User: This site on hemerythrin mixes exposed methionines, isoleucines and prolines with charged side chains and a glycine-rich loop. How can a binder cover the greasy parts while satisfying the polar groups around them?

The target is: MKNGENEKKPTSVLKEEHEDIRKMLKILGKVCDNLKNGKEVRKENLNSIVEFIRFFADKCHHGKEENKLFPVMEEYGVPRDGGPIGVMLHEHEIGRGYVKNMTSALEKEDWKSFVENATNYILLLDPHIDKENNILYMIADMHIPDEKQKELLEDFEKFEKEEIGEEKHKEFKKILNNLESIYLK

The starting 70-residue minibinder is: QKYSHEELLEMLEKIMREEAREYRGEESVNEEEIDEELKGWMRAFRRLPKEDLQEILDHLQEKQKEKKQQ

The two are predicted to dock like this:
Amino acid sequence: MKNGENEKKPTSVLKEEHEDIRKMLKILGKVCDNLKNGKEVRKENLNSIVEFIRFFADKCHHGKEENKLFPVMEEYGVPRDGGPIGVMLHEHEIGRGYVKNMTSALEKEDWKSFVENATNYILLLDPHIDKENNILYMIADMHIPDEKQKELLEDFEKFEKEEIGEEKHKEFKKILNNLESIYLK
Amino acid sequence: QKYSHEELLEMLEKIMREEAREYRGEESVNEEEIDEELKGWMRAFRRLPKEDLQEILDHLQEKQKEKKQQ
């Protein structure tokens, strides 16, 4: 983390968030294993997992992609329809469906449905993150001029502050750390 | 300059198809879904110069090696 020029890419911010999201996916996988094996899982922890996914992963992280990064990529020649941006947007919508089903299953204490939808969410998101980290974000860095990338970084900061706020962002870090200590040691 | 632009595209398509199949597992493979997704990626790749395609390819090959060594 030398000077800011080496760490000031919008895609670097998003990759860092992917580390937090992947950690939550591991927690979710362990929780699903416990549910399948009849082990106790506190409902409060399930609620915290779903809240993190809905707000940190979807509203904030995917929101920055959908409202800021992808439109700029389109401006600089990365196709939406029939292209990789369309693929990512489609997968975002599929993931939202799984999270909606997880939320409903949790309310009904339908653990079979919760595990099914959570498993499908993990199976969707793990390769989704790999494609973004290893392919899409490289394409973005190659297409988007450096000065525009600086503008995007500022837009990310504004979006995050407006959509979830600094206090909520700190809360999600606490939620993640707590759940990690419970399920991943 | 080891490969032509077209050769790099073919190599990228192959490695991405391998990864898509691996992640889905044999039971879940839907070749039509994979084909449709790859069309989208290949459209973006075709616009890139050879040097950028080589860089993406090198990165994906390194990641694939890391997975197999795990």

Reply: The starting design approaches the site mainly with its second and third helices, using both nonpolar and charged side chains. All structures and outcomes here are computed rather than measured, so they are plausible but unverified.

User: Binder Ile56, in helix 3, rests against target Met138 and Met142. Is Ile56Leu an upgrade over the starting design for binding?

Reply: No, it's predicted to be a sideways move. Leucine keeps target Met138 and trades Met142 for Ile135, probably an even exchange of nonpolar contacts. The starting sequence remains the working design.

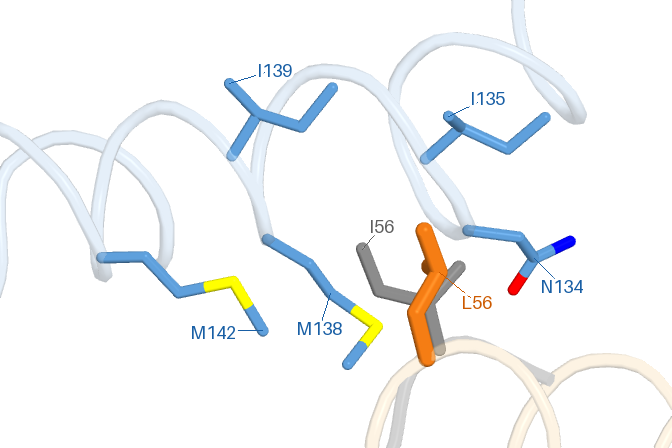
Ile56Leu, with the old side chain in gray, the new one in orange, and target residues including Ile135, Met138 and Met142 in blue. In every panel, a dashed line is a polar contact in that particular model; the text follows the consensus of the predictions, so the two can differ.

User: Binder Tyr23, in helix 1, lies against target Asp126 and Pro127 and hydrogen-bonds to the aspartate. Should the Tyr23Arg variant be considered a downgrade?

Reply: No, essentially a lateral move in the predictions. Arginine keeps target Pro127, loses the hydrogen bond and sits near the like charge of Lys131. That suggests the bond contributes little. The edit is not kept.

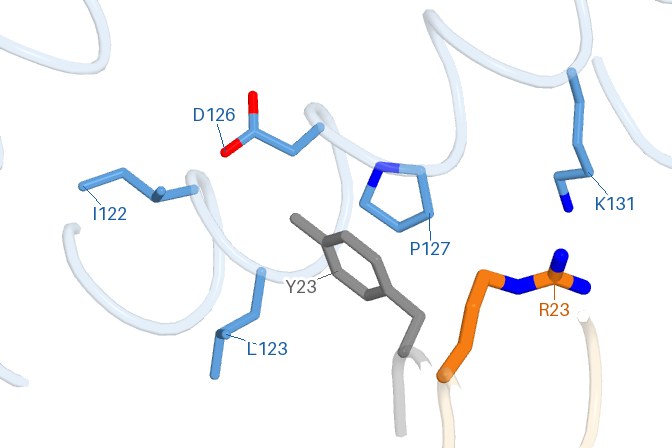
Tyr23Arg beside target Asp126, Pro127 and Lys131.

User: Binder Trp41, in helix 2, touches target Pro84, Met88, Lys131, Ile135, Leu136 and Ile139, while binder Lys67, in helix 3, has no lasting contact. If we make Trp41Tyr and Lys67Arg, do we lose affinity?

Reply: Yes, predicted affinity falls. Tyrosine reaches only target Pro84 and Ile135, the new arginine finds no steady partner, and binder Arg43 loses a hydrogen bond to the target Asp81 backbone. The smaller ring probably covers this hydrophobic patch less well, though neither edit is tested alone.

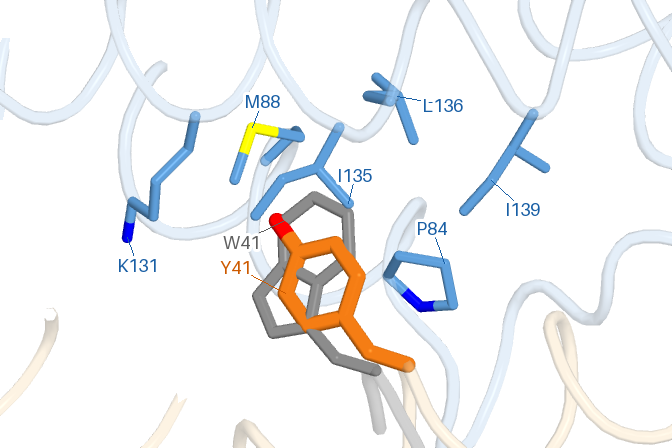
Trp41Tyr among target Pro84, Met88, Ile135, Leu136 and Ile139.

User: Binder Arg43, in helix 2, lies along target Pro79 and Gly82 and hydrogen-bonds to the backbone of Asp81 and Gly82. Any binding benefit from Arg43Gln?

Reply: None. It's a predicted liability. Glutamine retains only the contact with target Pro79. Shorter and uncharged, it seems less able to reach and satisfy the loop's backbone carbonyls.

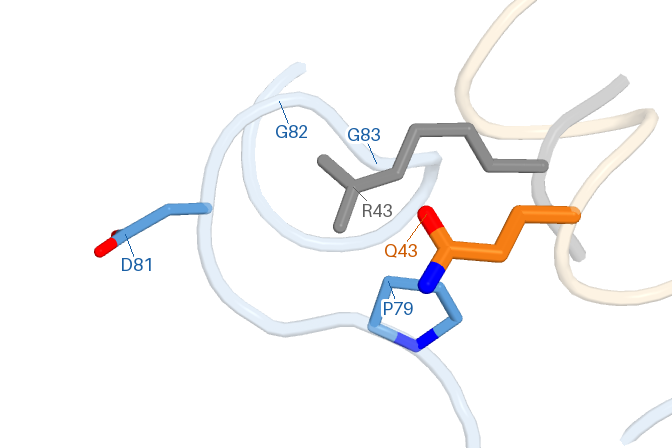
Arg43Gln beside target Pro79, Asp81 and Gly82.

User: Binder Glu37, in helix 2, touches target Val87 and forms a salt bridge with Lys131, close to the like charge of Glu91. Rate Glu37Phe for binding.

Reply: Very harmful, by prediction. Phenylalanine leans on target Lys131 but cannot pair with its charge, and the Val87 contact disappears. Binder Arg43 also loses its bond to target Asp81. The missing salt bridge is a likely cause.

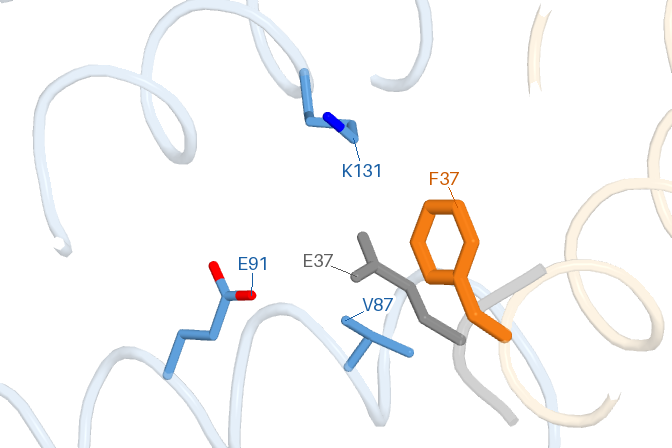
Glu37Phe near target Val87, Glu91 and Lys131.

User: Binder Leu48, in a loop, touches target Met142 and His143. Would you expect Leu48Trp, together with Glu37Tyr at the salt-bridging position, to destabilise the complex?

Reply: Yes, the complex is predicted to be greatly destabilised. This variant has no reliable placement on the target, so there are no new contacts to interpret. Losing the glutamate may matter again, but the bulkier loop residue could contribute.

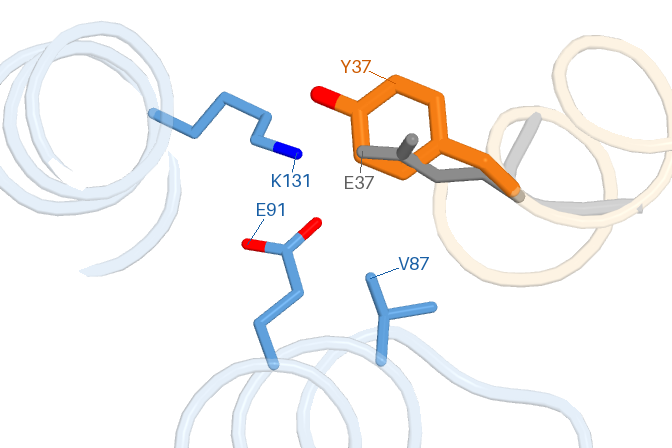
Glu37Tyr, with the variant laid onto the earlier design's pose, near target Val87, Glu91 and Lys131.

User: Binder Ala44, in helix 2, touches only target Pro84. Is Ala44Trp, combined with Glu37Arg opposite target Lys131, an upgrade over the working design?

Reply: No, it's a large predicted downgrade. Arginine forms a salt bridge with target Glu91 instead, and tryptophan reaches Val78, Pro79, Pro84 and Ile139. Meanwhile binder Trp41 loses target Ile139, and binder Arg43 loses target Pro79 and Asp81. The charge reversal, crowding by the large ring, or both may outweigh the new contacts.

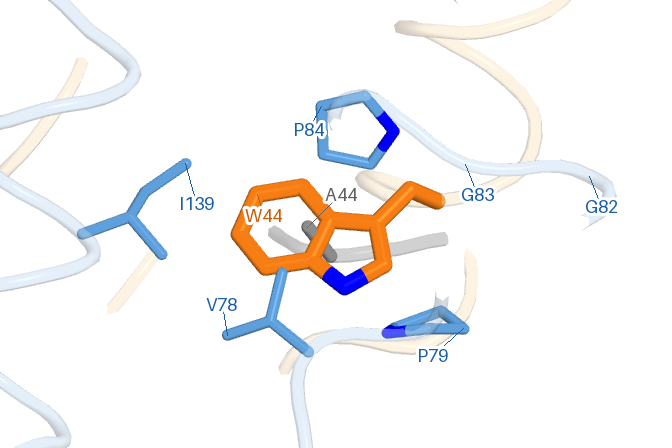
Ala44Trp among target Val78, Pro79, Pro84 and Ile139.

User: Should Ala44Ile alone, replacing that same alanine on target Pro84, be considered a downgrade?

Reply: No, a predicted upgrade, and it becomes the working design. Isoleucine spans target Pro79, Pro84 and Ile139, probably filling hydrophobic space that alanine leaves open. This apparently outweighs binder Arg43 losing target Pro79 and Asp81, and binder Phe45 losing target Ile139.

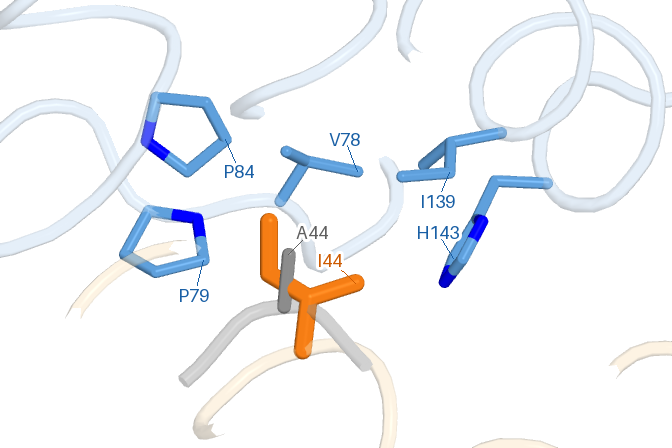
Ala44Ile among target Pro79, Pro84 and Ile139.

User: Binder Tyr23 now touches only target Pro127, while binder Glu37 still pairs with target Lys131. If we make Tyr23Phe and Glu37Arg, do we lose affinity?

Reply: Yes, computed affinity falls sharply. Phenylalanine touches target Asp126 and Pro127. Arginine touches target Val87 and pairs with Glu91, but brings positive charge near Lys131. Binder Arg43 loses target Gly82, and binder Trp41 trades target Ile139 for Met88. The new salt bridge appears to be a poor substitute for the old one.

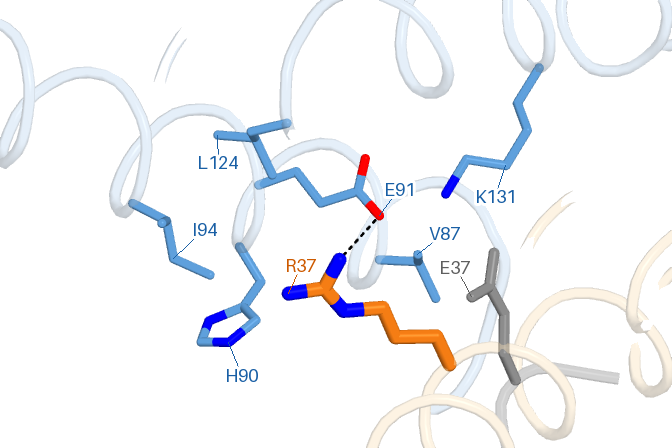
Glu37Arg near target Val87, Glu91 and Lys131.

User: Binder Glu55, in helix 3, rests on target Met138 and Met142. Any binding benefit from Glu55Lys together with Tyr23Phe, beside target Pro127?

Reply: No predicted benefit, no harm, and neither edit is kept. Phenylalanine again meets target Asp126 and Pro127, while lysine only grazes the methionines. Since Tyr23Phe is tolerated here, Glu37Arg is the likelier cause of the previous variant's fall.

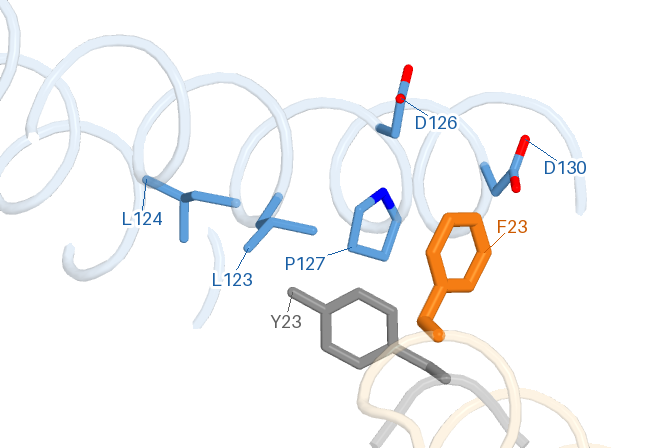
Tyr23Phe beside target Asp126, Pro127 and Asp130.

User: Binder Gly40, in helix 2, just brushes target Gly82, Gly83 and Pro84. Rate Gly40Pro combined with Tyr23Gly, which removes the ring lying on target Pro127.

Reply: Very harmful to predicted binding. Proline meets target Gly82, Gly83 and Val87, while the new glycine holds nothing. The binder shifts: its Tyr3 and Leu8 meet target Lys131, its His5 meets target Asp130, and its Met16 and Glu37 leave target Ile135 and Val87, respectively. Proline and glycine both tend to weaken helices, so either edit could be responsible.

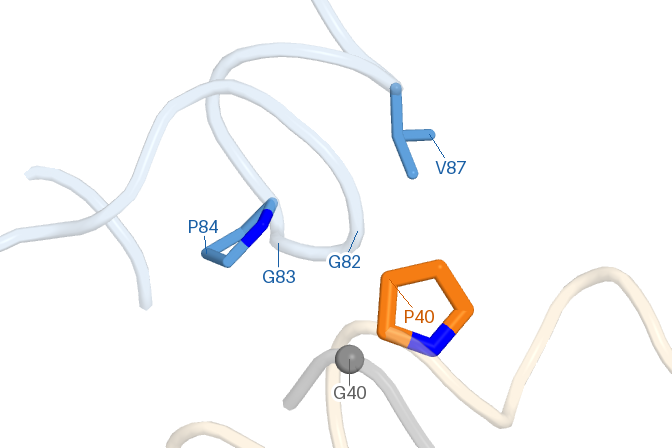
Gly40Pro against target Gly82, Gly83, Pro84 and Val87.

User: Binder Leu60, in helix 3, sits against target Ile135. Would you expect Leu60Gly to destabilise the complex?

Reply: Yes, the modelled complex is much less stable. Glycine makes no lasting target contact. The edit probably uncovers part of target Ile135 and may loosen the binder's own helix.

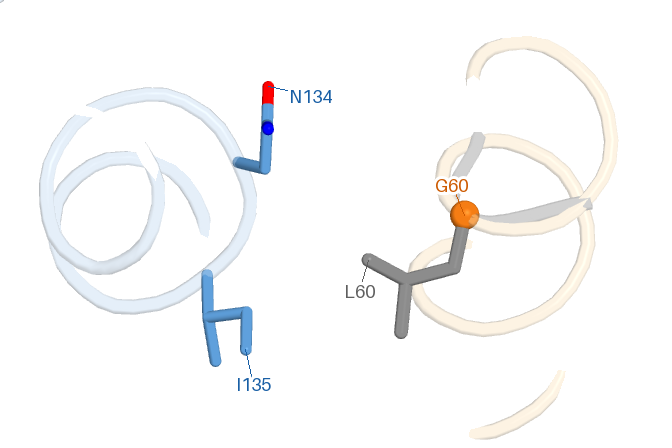
Leu60Gly beside target Asn134 and Ile135.

User: Returning to binder Glu55, on target Met138 and Met142, is Glu55Val an upgrade for binding?

Reply: No, it's computed as a sideways move, so glutamate stays. Valine touches only target Met142. With lysine also tolerated, this position seems to contribute little.

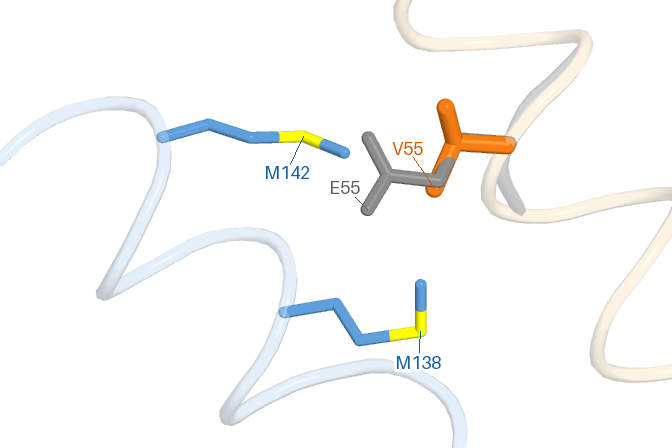
Glu55Val beside target Met138 and Met142.

User: Binder Gly40 hardly reaches the target's glycine-rich loop, and binder Ile44 touches target Pro79, Pro84 and Ile139. Should the variant with Gly40Leu and Ile44Val be considered a downgrade?

Reply: No, a predicted upgrade, and both edits enter the working design. Leucine covers target Gly82, Gly83 and Val87, valine keeps the isoleucine's partners, and binder Trp41 regains target Met88. Proline at binder position 40 reaches the same residues, so leucine's advantage may be adding contact while suiting a helix. Neither edit is tested alone, however, so the credit belongs to the pair.

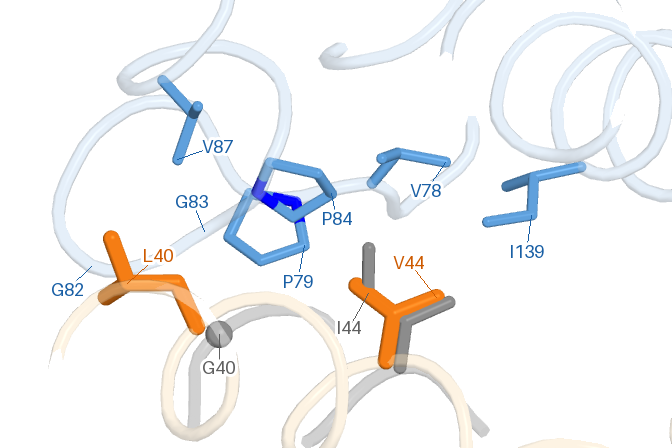
Gly40Leu and Ile44Val against target Pro79, Gly82, Gly83, Pro84, Val87 and Ile139.

User: Binder His59, in helix 3, touches target Asn134 and Met138 and hydrogen-bonds to the asparagine. If we make His59Asn, do we lose affinity?

Reply: No, predicted affinity is kept. The new side chain bonds to the backbone of target Asn134 and still touches Met138, so one polar contact plausibly replaces another. The working design keeps histidine.

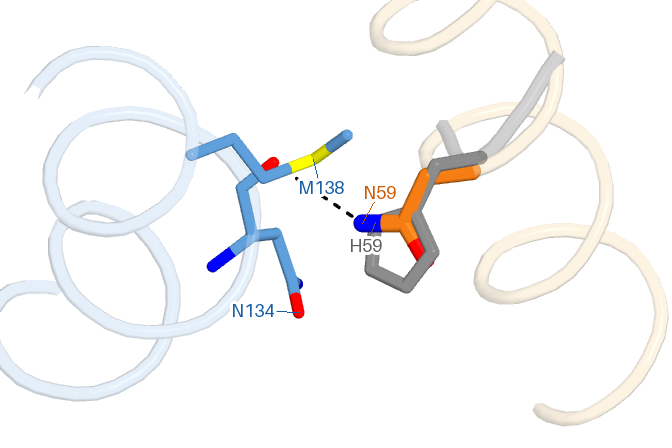
His59Asn beside target Asn134 and Met138.

User: Binder Ser28 sits in a loop without a steady target partner. Any binding benefit from Ser28Gly along with His59Asn, opposite target Asn134?

Reply: Neither benefit nor harm is predicted. Glycine also stays unengaged, and asparagine repeats its contacts. Binder Tyr23 gains target Asp126 while binder Trp41 loses target Met88, changes that appear minor or offsetting. The working design stands.

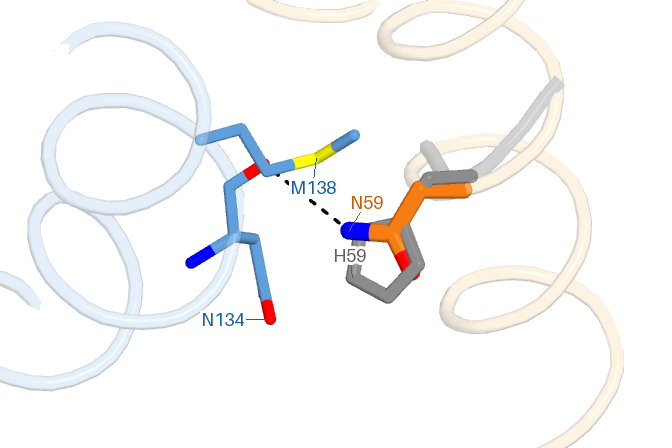
His59Asn in the paired variant, with target Asn134 and Met138.

User: Binder Phe45, in helix 2, touches target Ile135, while binder Asn30, in a loop, has no lasting contact. Rate Asn30Thr with Phe45Ile for binding.

Reply: Neutral, by prediction, and neither is carried forward. Threonine finds no partner, and isoleucine only skims target Ile135 and Ile139. Binder Leu48 gains target Met142, and binder Lys63 loses target Asn134. The aromatic ring seems dispensable, perhaps because other binder residues also cover target Ile135.

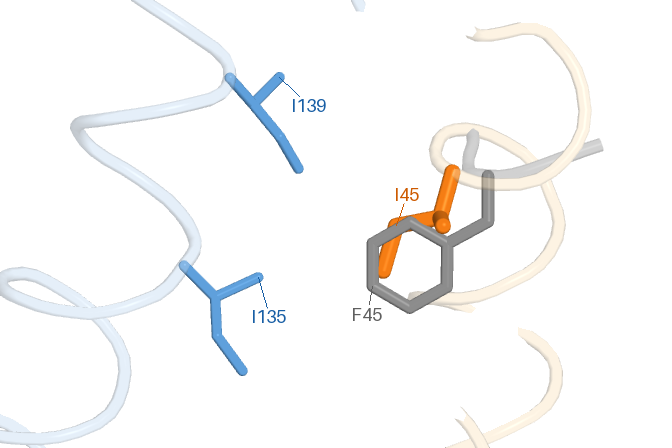
Phe45Ile near target Ile135 and Ile139.

User: In the working design, binder Tyr23 touches target Pro127 and Asp130 and hydrogen-bonds to the latter. Would you expect Tyr23Asp to destabilise the complex?

Reply: No, modelled stability stays about the same, and tyrosine is retained. Aspartate keeps target Pro127 but loses the bond and sits near the like charge of Asp130. The contacts don't explain why this costs so little, though water may screen the charges.

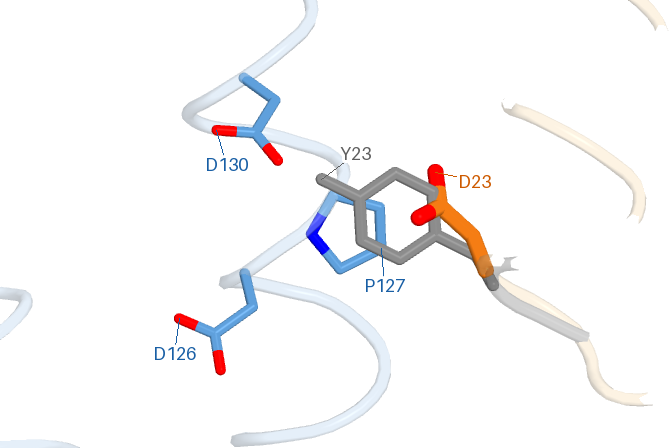
Tyr23Asp beside target Asp126, Pro127 and Asp130.

User: Which design is best overall?

Reply: The working design carrying Gly40Leu and Ala44Val, the latter reached by way of isoleucine. It is predicted to bind far better than the start, with a confidently modelled interface.

Its sequence is: QKYSHEELLEMLEKIMREEAREYRGEESVNEEEIDEELKLWMRVFRRLPKEDLQEILDHLQEKQKEKKQQ

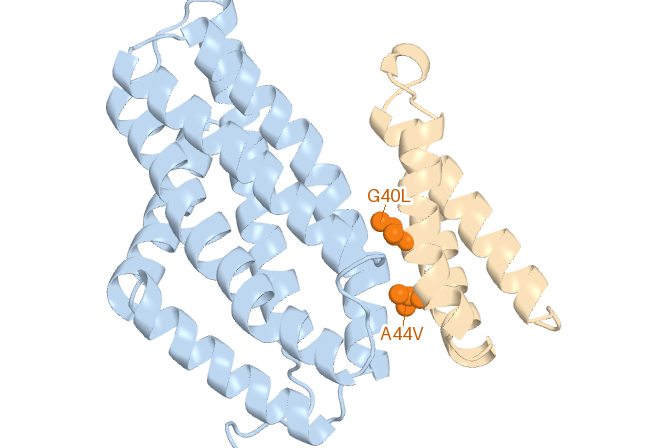
The final complex, with the target in pale blue, the binder in pale orange, and the side chains changed by Gly40Leu and Ala44Val as orange spheres.

User: What does this target want from a binder?

Reply: The predictions favor a hydrophobic face on binder helix 2: a broad tryptophan at 41 over the patch around target Pro84 and Ile135, a medium branched side chain at 44 between target Pro79, Pro84 and Ile139, and, alongside that valine, leucine at 40 over the target's glycines and Val87. On helix 3, they favor keeping binder Leu60 against target Ile135.

Around that core, they favor binder Glu37 paired with target Lys131 and binder Arg43 reaching the target loop's backbone. Binder positions 23, 45, 55, 56 and 59 accept some substitutions without predicted gain.

The predictions disfavor aromatic or positive residues at binder position 37, glutamine at 43 and, on evidence from a paired edit, a smaller ring at 41. They also argue against introducing glycine or proline into the helices that face the target.